The target is the ribonuclease P protein component from a Rhodothermaceae bacterium.

Target sequence: MGAAPVQRFPRSMRLKRRRLIRSLFDRSNPEVESVVTANIRILYRFVPRSATGTDAPVQVGFAPGRCRNAVQRNRLRRCMREAWRTHQYLINPKNFPSAESLILMILVRSPKHVEKLSKDIVQAMRSLSNRLNRYQEGVTSGP

Starting nanobody, numbered sequentially rather than by an antibody scheme: QVQLVESGGGLVQPGRSLRLSCAASGYIFRVNGMAWYRQAPGKQRELVASIKLDGTTYYADSVKGRFTISRDNGKNTVYLQMNSLKPEDTAVYYCNVGSFRYWGQGTQVTVSS

Structure prediction before any mutation:
């Protein structure tokens, strides 16, 4: 915990509504965007906050992909959740439209050693953070 | 603060082409994909084409092969090139920034002899 505040991941931040989850996997949905690393994809979109059933500005779900057994799948899901929990500060909701929430799914593209998977998740979260915060840093700063 | 301005609509004969443009504010353009919808009289608005931030496109079956969506990041503009226009393409065409629920005012496209 160094000097960082307590990193919480309450139920209100968990993406559970099936309709919203399905919308993230609809290839034709123009509202869905993604960031990709070697082993991780994050699918995301903004939705009306009222559609989430909570007042949380961000909701996240985890898809560890196909695994040999439930033990491995649960271990991967825990790893993914912990990586999100400890780095969620990267996603700053202050720039979101006031009535919108960000929903996202973190997907494993290739099952890998859990340790490498955490680094890929954090890299994907940094890419997402940069995309979402770029407007605040000035868009015309050029190369 | 969000502005979407469509242009390029008009009256054309079947088989001709039109190019629609949608200018958007810089923030909206950079954090969102863009889409074109259309609404014919008495019908519901339908998705025509979309383009994501990475350039990935989607087209409705009715326009695939005839319409092309593109974006110019330097001009904060999305385009819809409409070739081989048919009478059934007659509609008001709307530009949309999906996740933020913003719509332009629409531009009329009429394909008629």

All structures and binding outcomes here are computed predictions, and none has been measured in an experiment.

I need a binder at least as good as the starting design. Does R101K clear that bar?

No, it is predicted to fall short. In the binder's CDR3, R101 lies against target P48 and forms a salt bridge with target E100. With lysine, the nanobody cannot be placed reliably on the target. The positive charge is preserved, so arginine's longer reach or broader hydrogen-bonding group may be what matters. The starting design remains the parent, the best design so far, on which the next step builds.

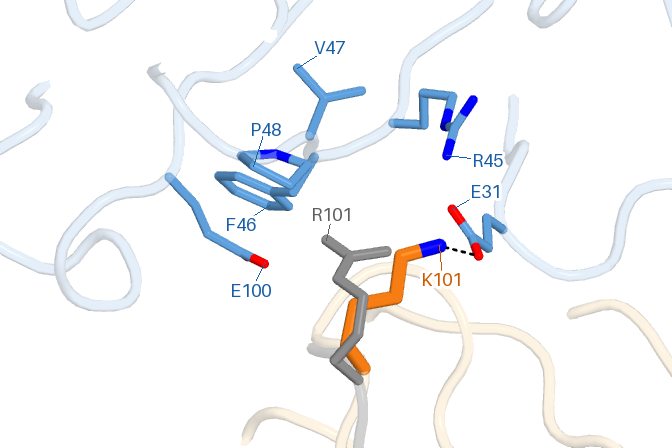
R101K near target P48 and E100, with the old side chain in gray, the new one in orange and target residues in blue. Dashes in these pictures mark polar contacts in a single prediction; the discussion ignores those that don't recur across predictions.

Is R30Y/S99Y/R101L a neutral change as far as binding goes?

No, it is predicted to be highly detrimental. In the parent, CDR1 residue R30 grazes target V139, and CDR3 residue S99 grazes target E31, F46 and E100. The variant has no dependable binding position. Leucine cannot keep the salt bridge of R101, and the tyrosines may crowd the interface, but these effects cannot be separated.

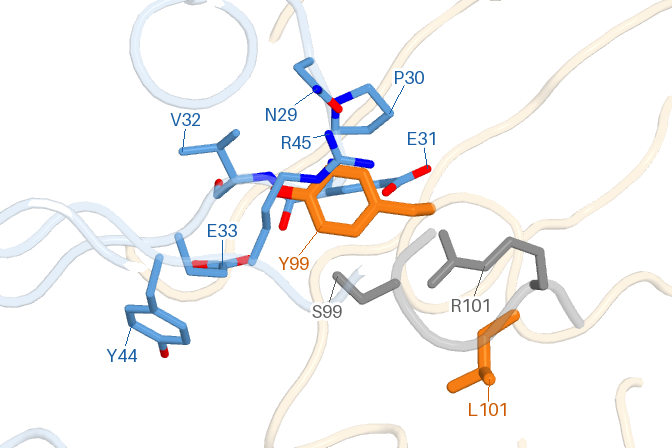
S99Y and R101L, overlaid on the parent's pose near target E31, Y44 and R45.

Is the Y27M/V31W/N32D/A35M variant a stronger binder?

No, it is expected to be much weaker. In the parent's CDR1, Y27 rests on target Y135 and A35 on target P30, while V31 and N32 brush target R131 and E33, respectively. The variant's placement is uncertain. Aspartate could be repelled by that glutamate, and the larger side chains at 31 and 35 may not fit.

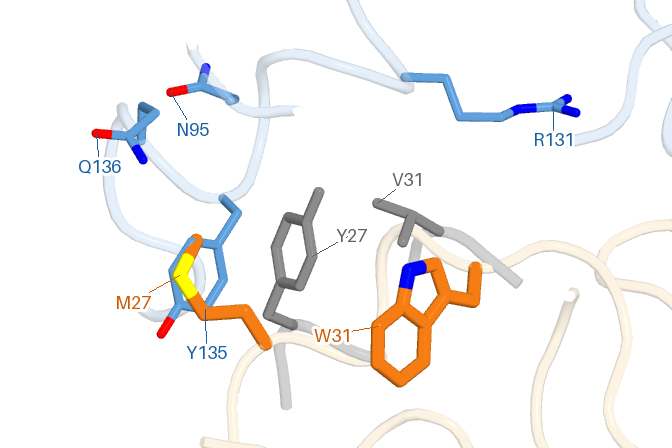
Y27M and V31W, overlaid on the parent's pose near target R131 and Y135.

True or false: N32Q/G33L/A35P/F100L would outperform the parent in binding the target.

False, it is predicted to underperform badly. The parent's G33 hydrogen-bonds through its backbone to target E33, with binder N32 close by. Binder A35 meets target P30, and F100 in CDR3 has no consistent partner. No clear arrangement emerges for the variant. Replacing a glycine and introducing a proline both restrict the backbone, which might distort this end of CDR1.

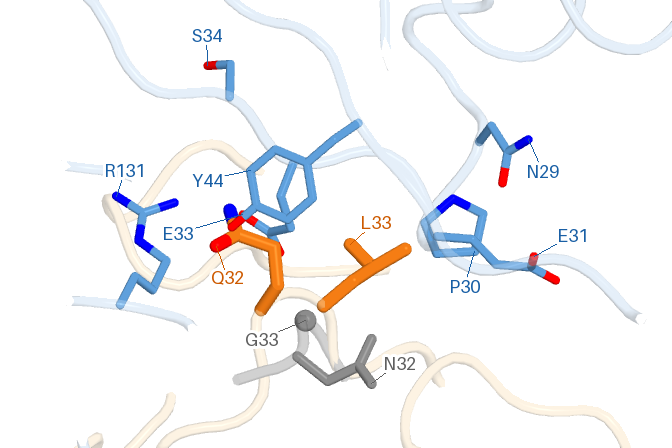
N32Q and G33L, overlaid on the parent's pose near target P30, E31 and E33.

Does S50T/L53V/S99R/R101M at least match the parent?

No, its computed binding falls short. In the parent's CDR2, S50 sits against target P30, and L53 lies against target E33 and R131. In CDR3, the replacements alter the lightly engaged S99 and remove the charge that pairs with target E100. That loss is a plausible cost, but the variant's contacts are too uncertain to single out a cause.

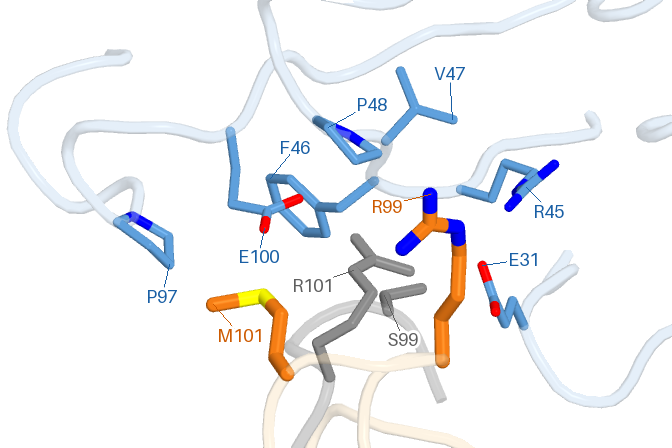
R101M and S99R, overlaid on the parent's pose near target F46, P48 and E100.

Is L53I neutral for binding?

No, it is predicted to be beneficial. Like leucine, isoleucine at this CDR2 position contacts target E33 and R131 and makes a backbone hydrogen bond to E33. Elsewhere, binder K52 gains contact with target E33, binder Y27 trades target Y135 for F96, and binder Y58 leaves target S28. The local contacts do not explain the gain, though branching nearer the backbone may steady the loop. This variant becomes the parent.

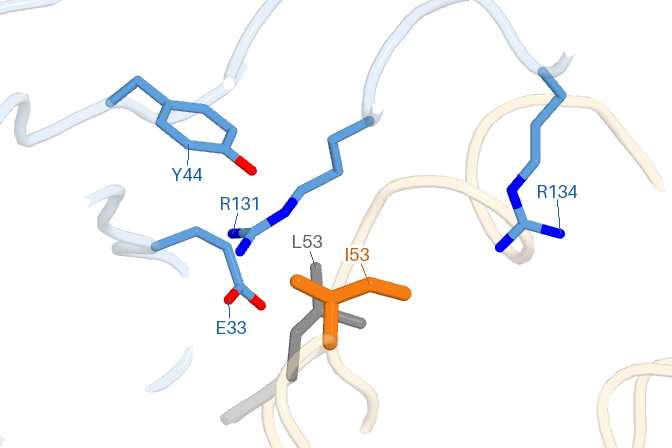
L53I beside target E33, Y44, R131 and R134.

Does Y27V/I28L/K52P/S99R bind more strongly than this new parent?

No, it is modelled as far weaker. The parent's Y27 contacts target N95, F96 and L132, and its I28 and S99 both meet target F46. In CDR2, K52 hydrogen-bonds to the backbone of target V32. The variant finds no convincing fit. Proline lacks lysine's hydrogen-bond donor and valine lacks tyrosine's reach, so several losses may add up.

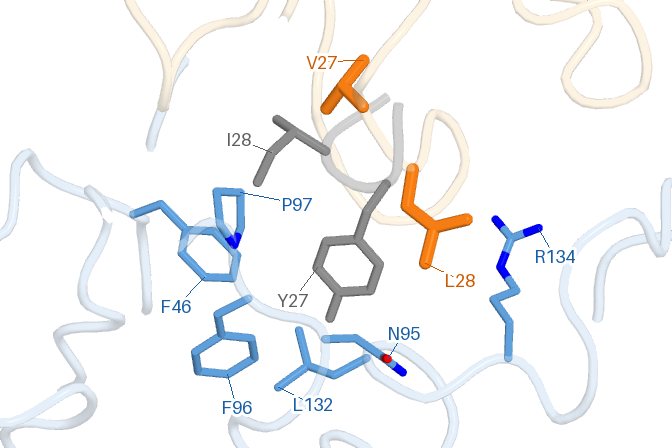
Y27V and I28L, overlaid on the parent's pose near target F46, F96, P97 and L132.

True or false: G98Y would bind better than the parent.

False, it is predicted to do far worse. In CDR3, G98 only skims target E31, whereas tyrosine lies against target F46 and E100. Binder S99 gains hydrogen bonding to target E31, and binder I28 loses its contact with target F46. These contacts do not account for so large a drop. Perhaps this loop can house the ring only with strain.

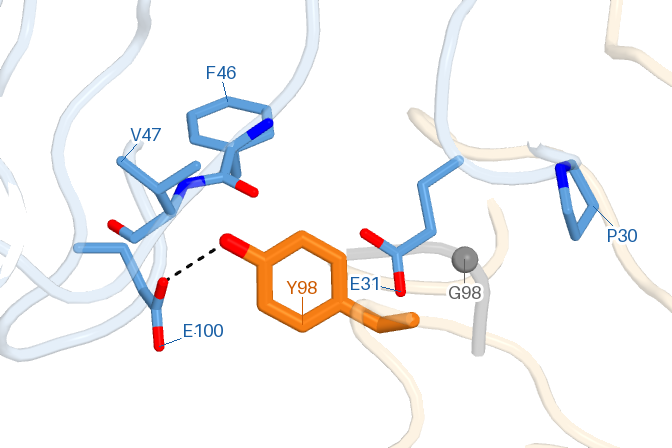
G98Y among target E31, F46 and E100.

I want to give up nothing against the parent. Does G98Y/S99P/F100P meet that requirement?

Yes, and it is predicted to surpass the parent. The nanobody shifts, and Y98 now contacts target E31 and F46 while hydrogen-bonding to E100 and the F46 backbone. Binder P99 keeps serine's contact with target F46, adds P97 and makes a backbone hydrogen bond to Y135. Binder position 100 moves from target P97 and E100 to Y135. In CDR1, V31 gains target R134 and Y135, while Y27 gives up target N95 and F96.

Since G98Y alone does poorly in the same parent, the proline replacements together make the difference, possibly by shaping the loop so that tyrosine can form its hydrogen bonds. All three replacements are carried forward.

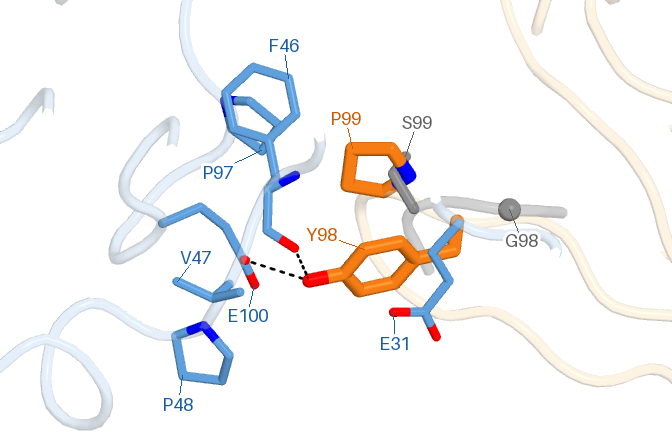
S99P and G98Y near target E31, F46, P97 and E100, with the old binder overlaid on the new pose.

Is K52W a change that leaves binding alone?

No, it is computed to be very damaging. The parent's K52 lies along target E33 and donates a hydrogen bond to the backbone of target V32. With tryptophan in this CDR2 position, no trustworthy complex is predicted. A slender, positive side chain probably suits this acidic stretch better than a broad, rigid ring system.

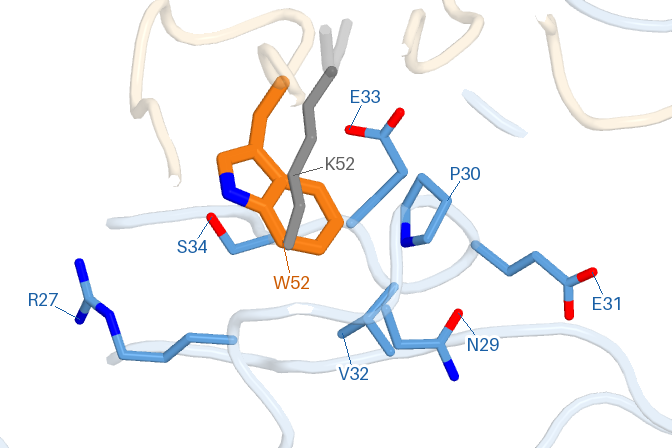
K52W beside target N29, V32 and E33.

Is N32W/G33N a stronger binder than the parent?

No, it is predicted to be weaker. In CDR1, N32 only brushes target Y135, whereas tryptophan spreads across target E33, Y44, F46 and Y135. Binder position 33 swaps a faint contact with target E33 for one with P30. The nanobody moves, gaining a salt bridge from its K52 to target E33 but pulling its V31 off target R134 and Y135. Losing that hold on the helix, or the flexibility of glycine, may outweigh the new contacts.

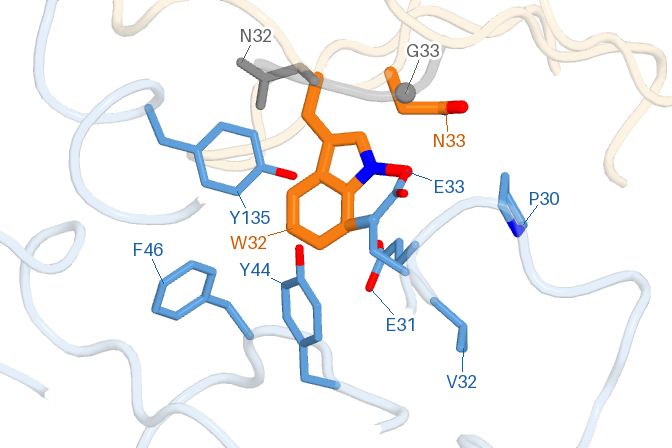
N32W/G33N near target P30, E33, Y44, F46 and Y135.

True or false: I53R would outperform the parent.

False, it is expected to underperform. The parent's I53 contacts target E33 and R131. Arginine still touches R131 but brings a like charge close to it, and it loses both the packing and the backbone hydrogen bond with E33. Binder K52 also loses its packing there. Repulsion is a likely cost, which a salt bridge gained between binder R101 and target E100 apparently does not offset.

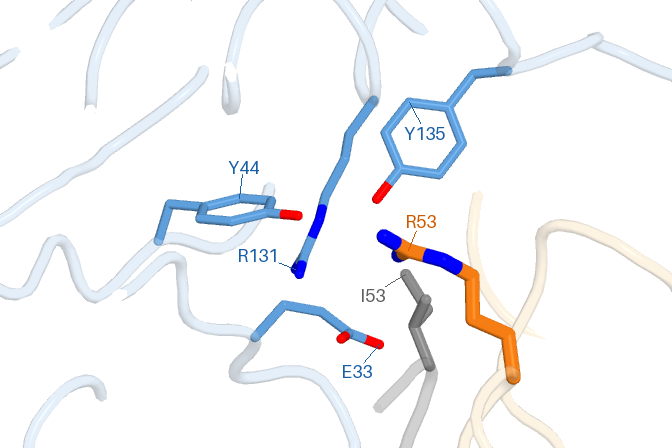
I53R beside target E33, Y44 and R131.

Is I53L/T56S/Y98G/P100F at least as good as the parent?

No, it falls far short in the prediction. Three replacements restore starting residues, and the nanobody shifts. Binder G98 loses tyrosine's hydrogen bonds to target F46 and E100, although binder F100 reaches target F46, P97 and Y135. In CDR2, L53 keeps target E33 but loses R131, and S56 gains a faint contact with target R27. Binder P99 is still present, which suggests that it cannot sustain the earlier gain by itself.

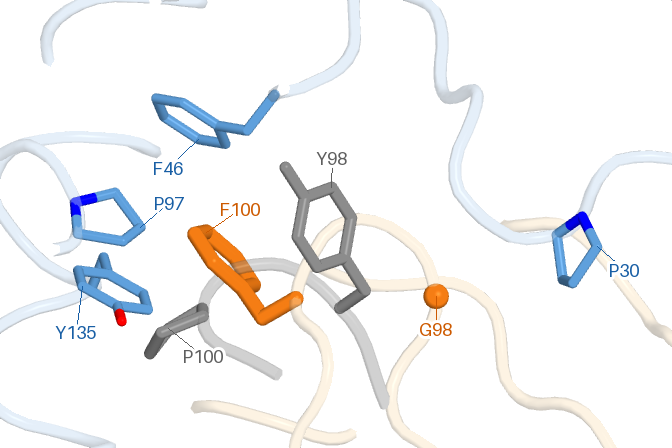
P100F and Y98G near target P30, F46, P97 and Y135, with the old binder overlaid on the new pose.

Is Y27N/G33K/K52Y neutral as far as binding goes?

No, it is predicted to be strongly detrimental. The parent's Y27 and G33 make only light contact with target G138 and E33, respectively, while its K52 bonds to the backbone of target V32. Where the variant would sit is unclear. An aromatic ring at 52 may cause the same trouble as in K52W, and there may be no room for lysine at 33, despite the nearby negative charge.

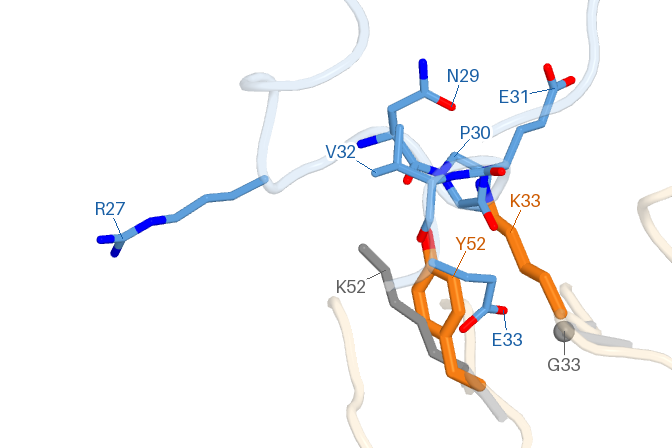
K52Y and G33K, overlaid on the parent's pose near target N29, V32 and E33.

Does I28T/R30S make a stronger binder?

Yes, its predicted binding is stronger. In CDR1, I28 merely grazes target G138, whereas T28 forms a backbone-to-backbone hydrogen bond with it. R30S removes a positive charge from beside target R134 and leaves a light contact. Binder Y27 also settles against target G138 and V139. Less repulsion may let the loop fit the helix more closely, though neither replacement is tested alone. Both pass into the parent.

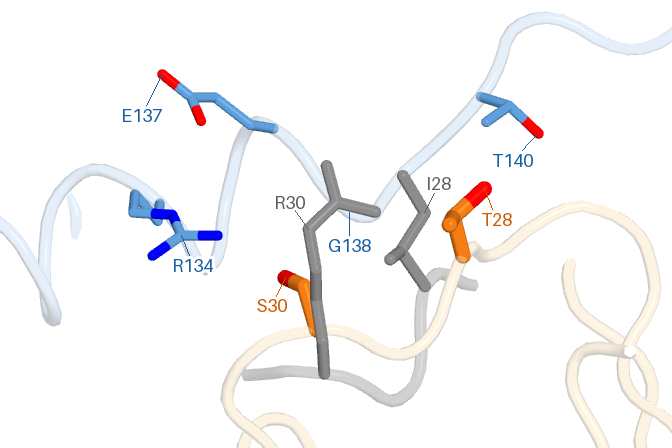
I28T/R30S near target R134, E137 and G138.

True or false: G26T/F29L/N32F/M34V would outperform the parent.

True, it is predicted to do so. All four replacements lie in CDR1. Where N32 skims target Y135, phenylalanine rests against both Y135 and V139. T26 gives up glycine's backbone hydrogen bond with target T140 for glancing contacts with G138, G142 and P143, and binder V31 loses target R131. Binder positions 29 and 34 have no lasting target contact before or after. Hydrophobic packing by F32 is a plausible contributor, but the step does not isolate it, and all four are kept.

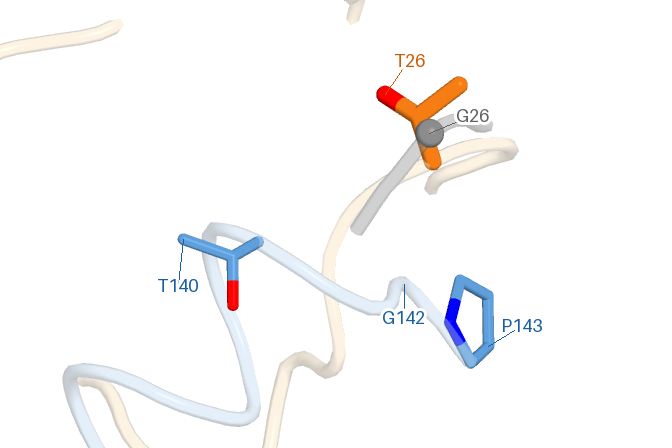
G26T near target T140, G142 and P143.

The best design overall combines L53I, G98Y/S99P/F100P, I28T/R30S and G26T/F29L/N32F/M34V, and it is predicted to bind far better than the starting nanobody.

Final sequence: QVQLVESGGGLVQPGRSLRLSCAASTYTLSVFGVAWYRQAPGKQRELVASIKIDGTTYYADSVKGRFTISRDNGKNTVYLQMNSLKPEDTAVYYCNVYPPRYWGQGTQVTVSS

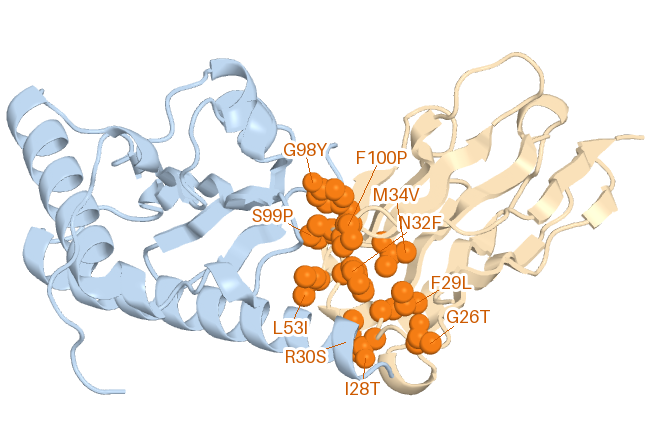
The whole final complex, with the target in pale blue, the binder in pale orange and side chains that differ from the start as orange spheres.

What does this target want from a binder?

Along target S28 to E33, the predictions favor small binder residues at G33, A35 and S50, although these are only ever replaced in combinations. Binder L47 and Y58 add packing on target P30 and S28, respectively. Single replacements give firmer support to lysine at binder position 52, which bonds to the backbone of target N29 and V32, and to isoleucine at 53, against target E33 and R131.

Around target F46, P97 and E100, they favor tyrosine at binder position 98, provided it comes with prolines at 99 and 100. Arginine is preferred at binder position 101, where it finally pairs with target E31. Along the target helix from R134 to V139, the favored CDR1 offers hydrophobic packing from Y27, V31 and F32, a backbone hydrogen bond from T28, and a small, uncharged residue at 30.

The predictions argue against positive charges beside target R131 or R134, aromatic rings at binder position 52, and adding bulk simply to gain contacts, since a large side chain appears to help only when the surrounding loop can position it.